An exposed β-strand offers a binder backbone groups to hydrogen-bond with, but water satisfies those groups too. The problem at this site was to pair with such a strand while also suiting the mix of greasy and charged side chains around it. The target was a ubiquitinyl hydrolase 1 from flowering plants (Mesangiospermae), possibly a single domain of it, and the binder was a 64-residue miniprotein. All structures, rankings and effects on binding given here were computed by a structure prediction model, not measured at the bench.

Target sequence: MLVHYDQTSDILYYEVLDIPLPELQGSKTLKVAFHHATKDEVVVRSITLPKRSTVGDVINDLKTKVELSHPNAELRLLEVFNHKIYRPFDPAITYMQIFPLSEKIENINDHYWTIRAEEIPEEEKNLGPDDRLIHVYHFIKDTAQNPMRILNSFCIIQKIENFGEPFFMVMHEGETLAVIKVRIQKKLQVPHEEFAKWKFAFLFQGRPEYLQDSDIVSGHFQGDGPWQEYLGLEHSDNAHI

Starting binder: LKLEKMKTFIVYADSSEEAVQKAIPDPEEFIIKSIEEGDYDKIDVNFEEPDYGQYEFYVSLFKN

Predicted starting complex, target first:
């Protein structure tokens, strides 16, 4: 899919004569996917701001263009690529720090890059000392044939494929998977019949470690290691998750 | 029977075939060790799609 950036004005071509060309060239357009907090909808908005702007300025402009769940909602911007959250943006960083990453993603055949905006859930604003924000991603396994016939039954090759919308979840120290599953089911509004088919795994180094309802999930997460770690939701991709 | 993980290491490759070849440079020796000596029963190769560059293949050797 090609991403098009709208220029704001053909008419202003000559009206920019009082504005130095560097200042005209100093603006950048960003498409932001706003995920509504209470409705099942995503709205794409274009934002054009001077390159010297901050991410906070992007958030303030976006607030004029979207429907918030309440007047004092706080928004965050996230970089999402290939169904994973790479980073939440600090509102204080410059707008241009978004764009170096976005300019690497120009081949639409191989890339699913999005800047997502969303309201910060209230529970994430008041994390206790034993709480942490974990990444939660959907996945399936694609079991590949062993490429070496002599190794046939000795070698299993599995590719982890993420899909759908990645999200954060607050994890409390000592919480079991059973408790976490209740919150996941409610958040995603998954019918019981479908949710009962889902498997849950800790993902680290591309390897799923499957969890049982009685398992303490916090015991698996080590923090900022060299590899991404997440809670994986294994189920079929129904295109509505 | 439960499998015990004996070793895990990372292999960088452009395909799963290359990764297996790097992890097990002598497949015949591996099979001998697996069957005759009982050193290994299974190898798992796990990976995800990379952002860029080569794949990181996580190779785990298991024993019963």
């Amino acid at each position: 899919m090609l991403v098009h950036y709208d220029q704001t004005s053909d008419i202003l071509y000559y009206e920019v004569l009082d504005i130095p060309l560097p200042e005209l060239q100093g603006s950048k357009t960003l498409k932001v996917a706003f995920h509504h907090a209470t409705k099942d909808e995503v709205v794409v908005r274009s934002i054009t701001l001077p390159k010297r702007s901050t991410v906070g300025d992007v958030i303030n402009d976006l607030k004029t263009k979207v429907e918030l769940s309440h007047p004092n909602a706080e928004l965050r911007l996230l970089e999402v690529f290939n169904h994973k959250i790479y980073r939440p943006f600090d509102p204080a960083i410059t707008y241009m720090q978004i764009f170096p990453l976005s300019e690497k993603i120009e081949n639409i055949n191989d890339h699913y890059w999005t800047i997502r905006a969303e309201e910060i859930p209230e529970e994430e604003k008041n994390l206790g000392p034993d709480d942490r924000l974990i990444h939660v991603y959907h996945f399936i396994k694609d079991t590949a044939q062993n490429p070496m016939r002599i190794l046939n039954s000795f070698c299993i090759i599995q590719k982890i494929e993420n899909f759908g919308e990645p999200f954060f979840m607050v994890m409390h120290e000592g919480e079991t998977l059973a408790v976490i599953k209740v919150r996941i089911q409610k958040k995603l509004q998954v019918p019981h019949e479908e949710f009962a088919k889902w498997k849950f795994a800790f993902l680290f180094q591309g390897r799923p470690e499957y969890l049982q309802d009685s398992d303490i999930v916090s015991g698996h997460f080590q923090g900022d290691g060299p590899w991404q770690e997440y809670l994986g939701l294994e189920h079929s991709d129904n295109a509505h998750i | 029977l439960k499998l015990e993980k004996m070793k895990t290491f990372i292999v960088y490759a452009d395909s799963s075939e290359e990764a297996v070849q790097k992890a097990i440079p002598d497949p015949e020796e591996f099979i001998i060790k697996s069957i005759e000596e009982g050193d290994y029963d299974k190898i798992d190769v796990n990976f995800e799609e990379p952002d860029y560059g080569q794949y990181e293949f996580y190779v785990s050797l298991f024993k019963n």

In the starting model, the binder's second strand ran along target residues F154 to I160, pairing through the backbones of I43, V45 and F47. The binder's helices lay against the target's M148, I150 and L151, while its D44, E48 and E49 formed salt bridges with the target's R207, K84 and K159, respectively. Each mutant was made from the best design so far, called the working design, and compared with it.

The first mutant, G to K at position 53 of the binder, ranked far worse and was dropped. G53 sat in a loop with no steady target contact, and with lysine there the model could not place the binder reliably. Glycine permits backbone angles that other residues resist, but the contacts themselves offered no explanation.

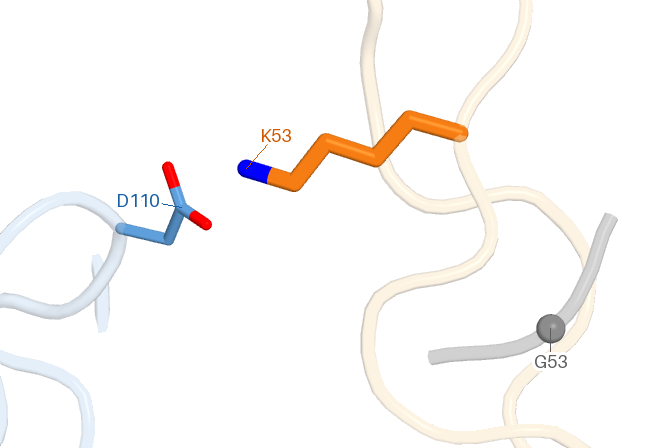
G to K at position 53 near target D110, with the mutant laid onto the earlier pose, the old side chain in gray, the new one in orange and the target in blue. Here and below, any dashes link polar atoms that lie close in one sampled model; the description keeps to bonds found in a majority of the models.

Changing I to N at position 35, in the second helix, gave a mutant that ranked better and became the working design. Neither residue touched the target consistently in this comparison. Elsewhere, binder E28 and I32 gained contact with target L151 and binder E17 with M148, while binder P27 left L151 and I43 lost its backbone hydrogen bonds. The benefit seemed indirect, perhaps a resettling of the helix.

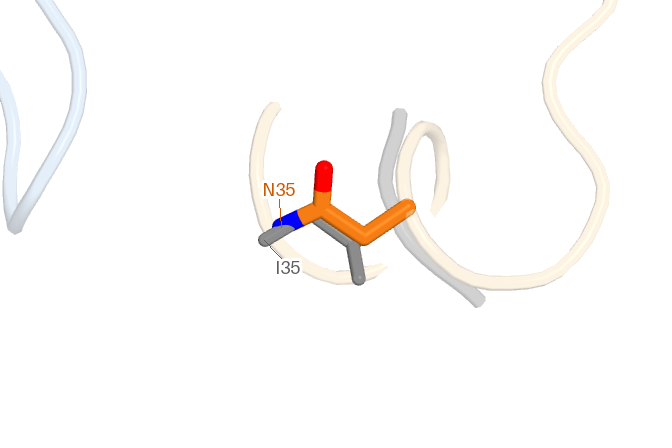
I to N at position 35, with the old binder laid onto the new pose and no target residue near enough to draw.

The next mutant combined I to Y at position 43, F to D at 47, D to W at 51 and Y to W at 52. It ranked far worse and was discarded. Binder I43 had rested on target C155, and F47 on Q145, Q158 and K159. Binder D51 had hydrogen-bonded to target Y86, and Y52 to E79. No dependable pose remained. Putting a charge in place of a packed ring could have been costly, as could the added bulk, but these effects were not separable.

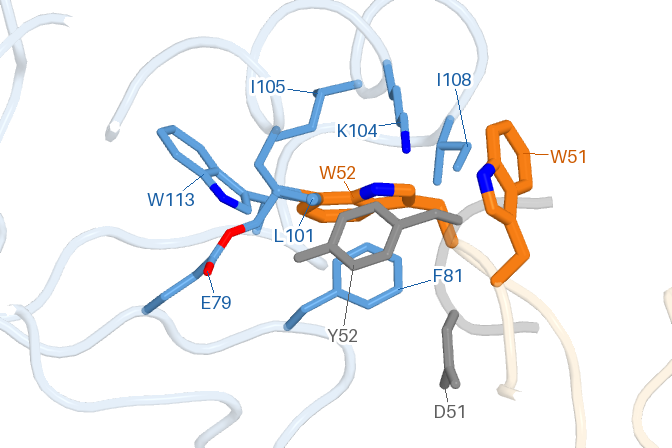
Y to W at position 52 and D to W at 51, with target E79, F81, K104, I108 and their neighbors.

With P to A at position 50, late in the second strand, the design ranked far better, and the mutation was kept. Proline had only grazed target F81 and N82, whereas alanine made a backbone hydrogen bond to Y86. Proline has no amide hydrogen and restricts the chain, so removing it plausibly let this segment fit the target. The whole pose also shifted: binder S16 traded target I157 for a hydrogen bond to K159, I24 reached I157, and E17 and V20 left M148.

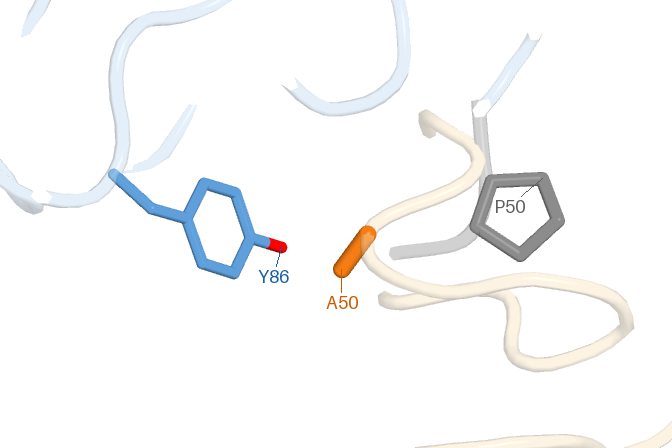
P to A at position 50, with target Y86.

V to W at position 45, in the middle of the paired strand, ranked far worse and was not retained. Tryptophan kept valine's backbone bonds to target I156 and Q158 and its contact with I157, and it also reached C155. However, binder I43 lost C155, I31 lost M148 and I32 lost I150. The large ring appeared to gain its own contact by crowding out its neighbors.

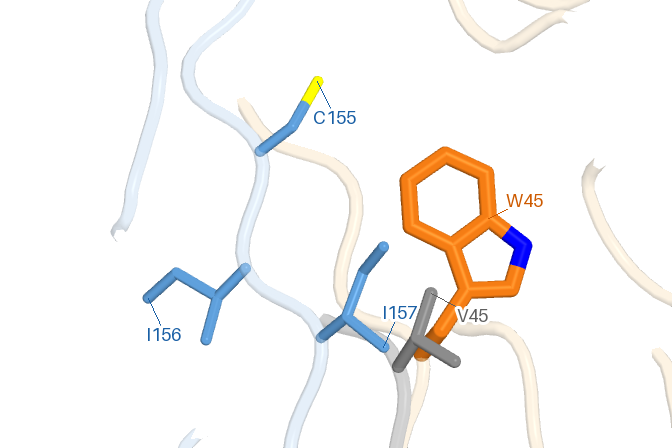
V to W at position 45, with target C155, I156 and I157.

A mutant with E to Q at position 28, in the second helix, ranked far worse, leaving the working design unchanged. Glutamate had lain against target M148 and I150, and glutamine yielded no trustworthy placement. The two are similar in size, and the glutamate had no salt bridge with the target to lose, so the contacts did not account for this result.

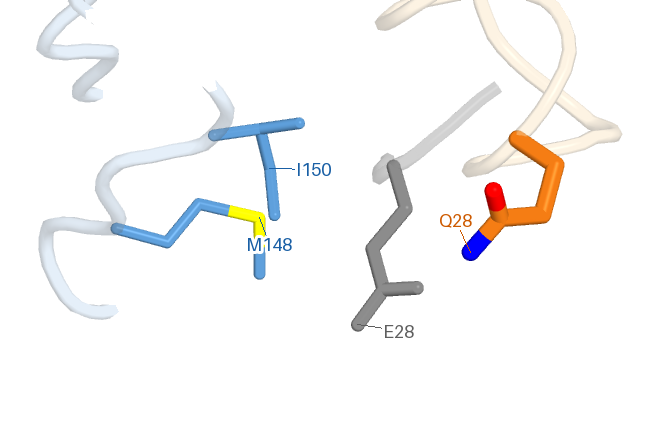
E to Q at position 28 near target M148 and I150, with the mutant laid onto the earlier pose.

E to Q at position 28 was then combined with K to R at 42, G to K at 53 and E to N at 56. This mutant ranked better, and all four mutations were carried forward. Binder Q28 held on to target I150 but not M148. Binder R42 brushed F154, as lysine had, and also I156, while K53 just reached H111. Position 56 stayed clear of the target, and binder N46 gained a hydrogen bond to the backbone of G206. No single mutation could be credited. Q28 and K53 had each ranked far worse alone, so their effects apparently depended on the surrounding sequence.

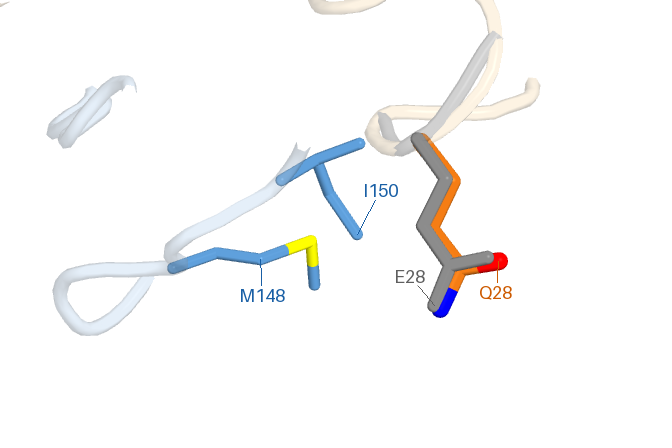
E to Q at position 28, with target M148 and I150.

Replacing I with W at position 43 made the design rank far worse, and isoleucine stayed. In the working design it paired with the backbone of target F154 and I156 and rested on C155. With tryptophan, the model settled on no clear arrangement. A compact, β-branched residue suits a strand, and the indole was probably too large for this spot.

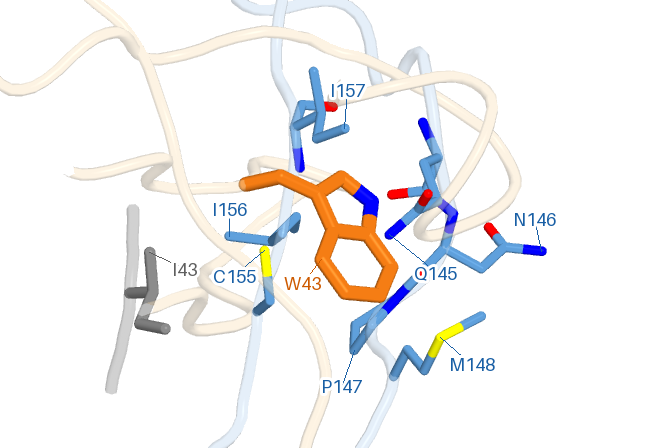
W in place of I at position 43 near target M148, C155, I156 and I157, with the mutant laid onto the earlier pose.

F to Q at position 47 ranked far worse and was rejected. The phenyl ring had covered target A144, I157, Q158 and K159. Glutamine preserved the backbone bonds to Q158 and I160 but packed only against K159. The pose moved, with binder S16 losing K159 and I24 losing I157. Strand pairing alone was evidently insufficient, and the ring's broad nonpolar surface likely helped seat the binder.

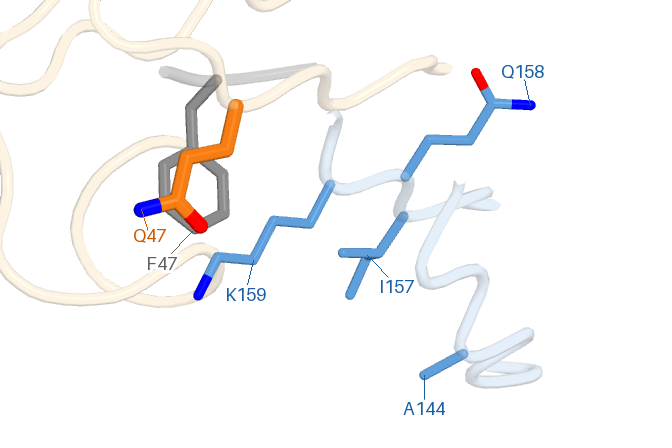
F to Q at position 47, with target A144, I157, Q158 and K159.

Another mutant carried I to V at position 32, F to M at 47, A to S at 50 and Y to W at 58. It ranked far worse and was set aside. Besides the F47 ring and the A50 backbone bond, these sites had supplied binder I32 against target I150 and L151, and binder Y58 against Q205 and G206. The new pose was too uncertain to read. Loss of the ring was a reasonable suspect, though it was not isolated.

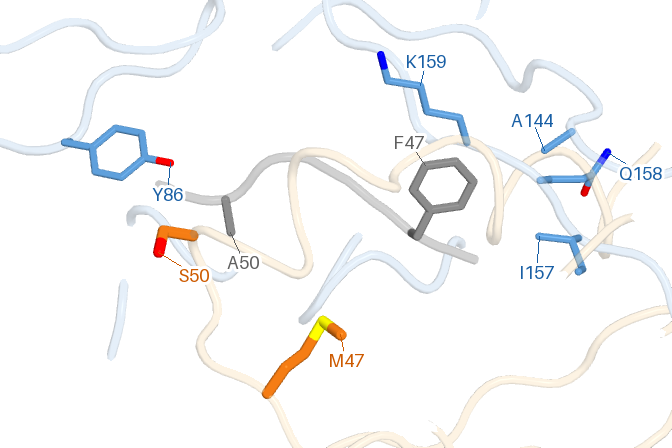
F to M at position 47 and A to S at 50 near target Y86, A144 and I157 to K159, with the mutant laid onto the earlier pose.

I to L at position 32 left the ranking about the same, and the working design stood. Leucine kept the contact with target I150 and gave up L151. This helix position seemed to tolerate a different aliphatic shape of equal size.

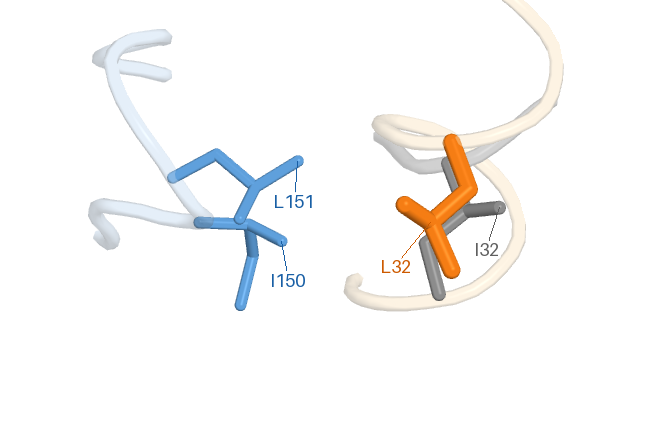
I to L at position 32, with target I150 and L151.

V to I at position 45, N to I at 46, F to Q at 47 and E to Q at 49 together ranked far worse, and none was kept. Binder N46 had touched target I160 and bonded to G206, and E49 had lain on F81 with a backbone bond to N82. The mutant had no reliable pose. Isoleucine cannot make a side-chain hydrogen bond, and Q47 had already ranked far worse alone, so the other mutations could not be judged individually.

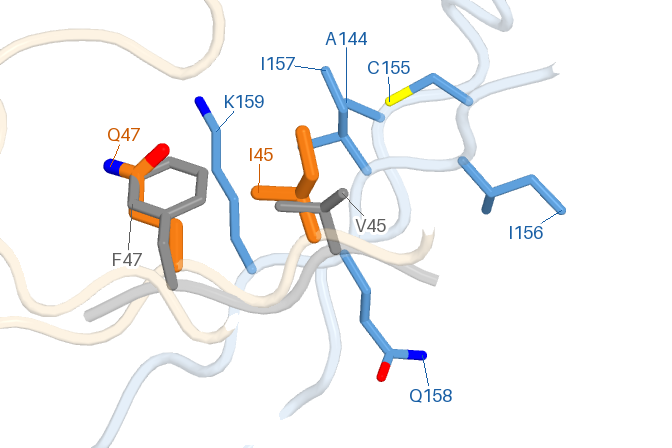
F to Q at position 47 and V to I at 45, with target A144 and C155 to K159.

The combination of I to L at position 43, V to A at 45, F to W at 47 and A to P at 50 also ranked far worse and was abandoned. The first three positions had paired with the target strand and packed on C155, I157 and their neighbors, and the fourth had bonded to Y86. No convincing placement survived. Restoring proline undid an earlier gain, and leucine and alanine favor strands less than the residues they replaced, so several causes were possible.

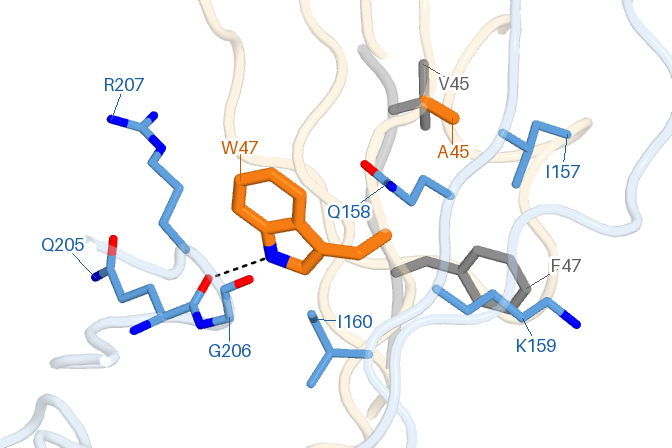
F to W at position 47 and V to A at 45, with target I157 to I160 and Q205 to R207.

For F to Y at position 47, the ranking was essentially unchanged, and phenylalanine remained. Tyrosine reproduced the packing on target A144, I157, Q158 and K159 and the backbone pairing, although binder P27 lost Q145. This supported the inference that the six-membered ring mattered, with the hydroxyl adding no clear benefit.

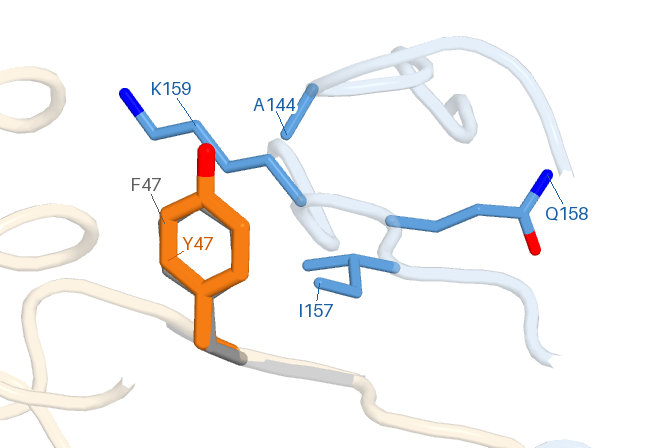
F to Y at position 47, with target A144, I157, Q158 and K159.

E to L at position 49 ranked about level with the working design and was not adopted. Leucine kept the contact with target F81 and the backbone bond to N82, and added packing on N82 and Y112. The charge therefore seemed dispensable in this pose, and the extra contact brought no clear advantage.

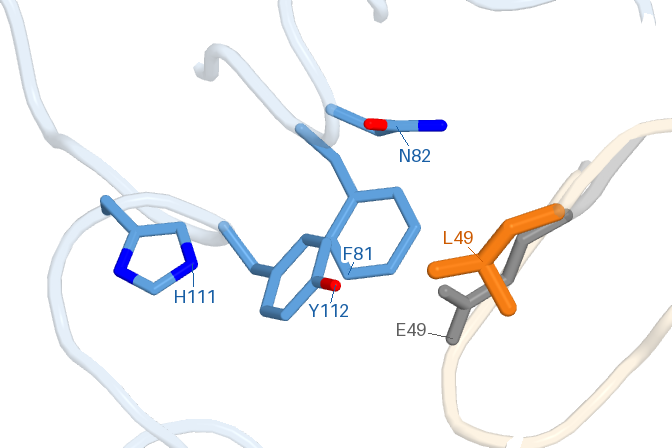
E to L at position 49, with target F81, N82, H111 and Y112.

The best design overall carried Q28, N35, R42, A50, K53 and N56. It ranked far better than the start, and its interface was predicted with confidence. In this model, binder N35 hydrogen-bonded to target S153, a contact not seen when that mutation was introduced.

Final binder: LKLEKMKTFIVYADSSEEAVQKAIPDPQEFIIKSNEEGDYDRIDVNFEEADYKQYNFYVSLFKN

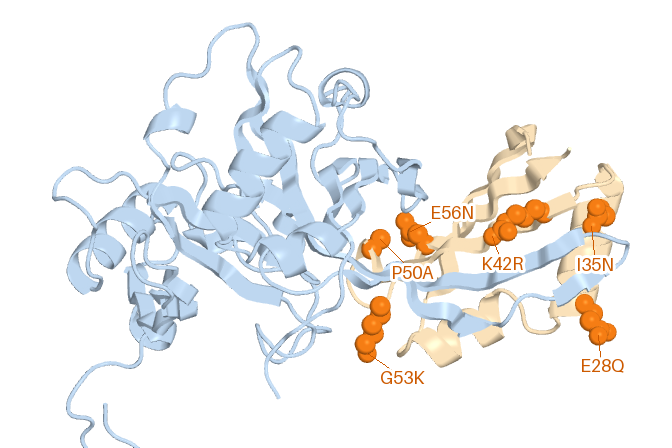
The final complex, with the target in pale blue, the binder in pale orange and side chains that differ from the start as orange spheres.

For this target, the predictions favored a binder strand paired with F154 to I160. Along it, they favored compact, branched side chains at binder positions 43 and 45, against target C155 and I157, and phenylalanine or tyrosine at 47, over A144 and I157 to K159. Alanine at 50, with its backbone bonded to target Y86, was preferred to proline. Aliphatic residues at binder positions 31 and 32 covered the patch around target I150, with isoleucine or leucine acceptable at 32, while position 49 accepted glutamate or leucine. Polar contacts from binder S16 to K159, N35 to S153, N46 to G206 and E48 to K84 completed the modelled interface, though their individual worth was not established. The predictions argued against tryptophan at 43 or 45, glutamine in place of the ring at 47, and assuming that a mutation such as Q28 or K53 would behave the same in every background.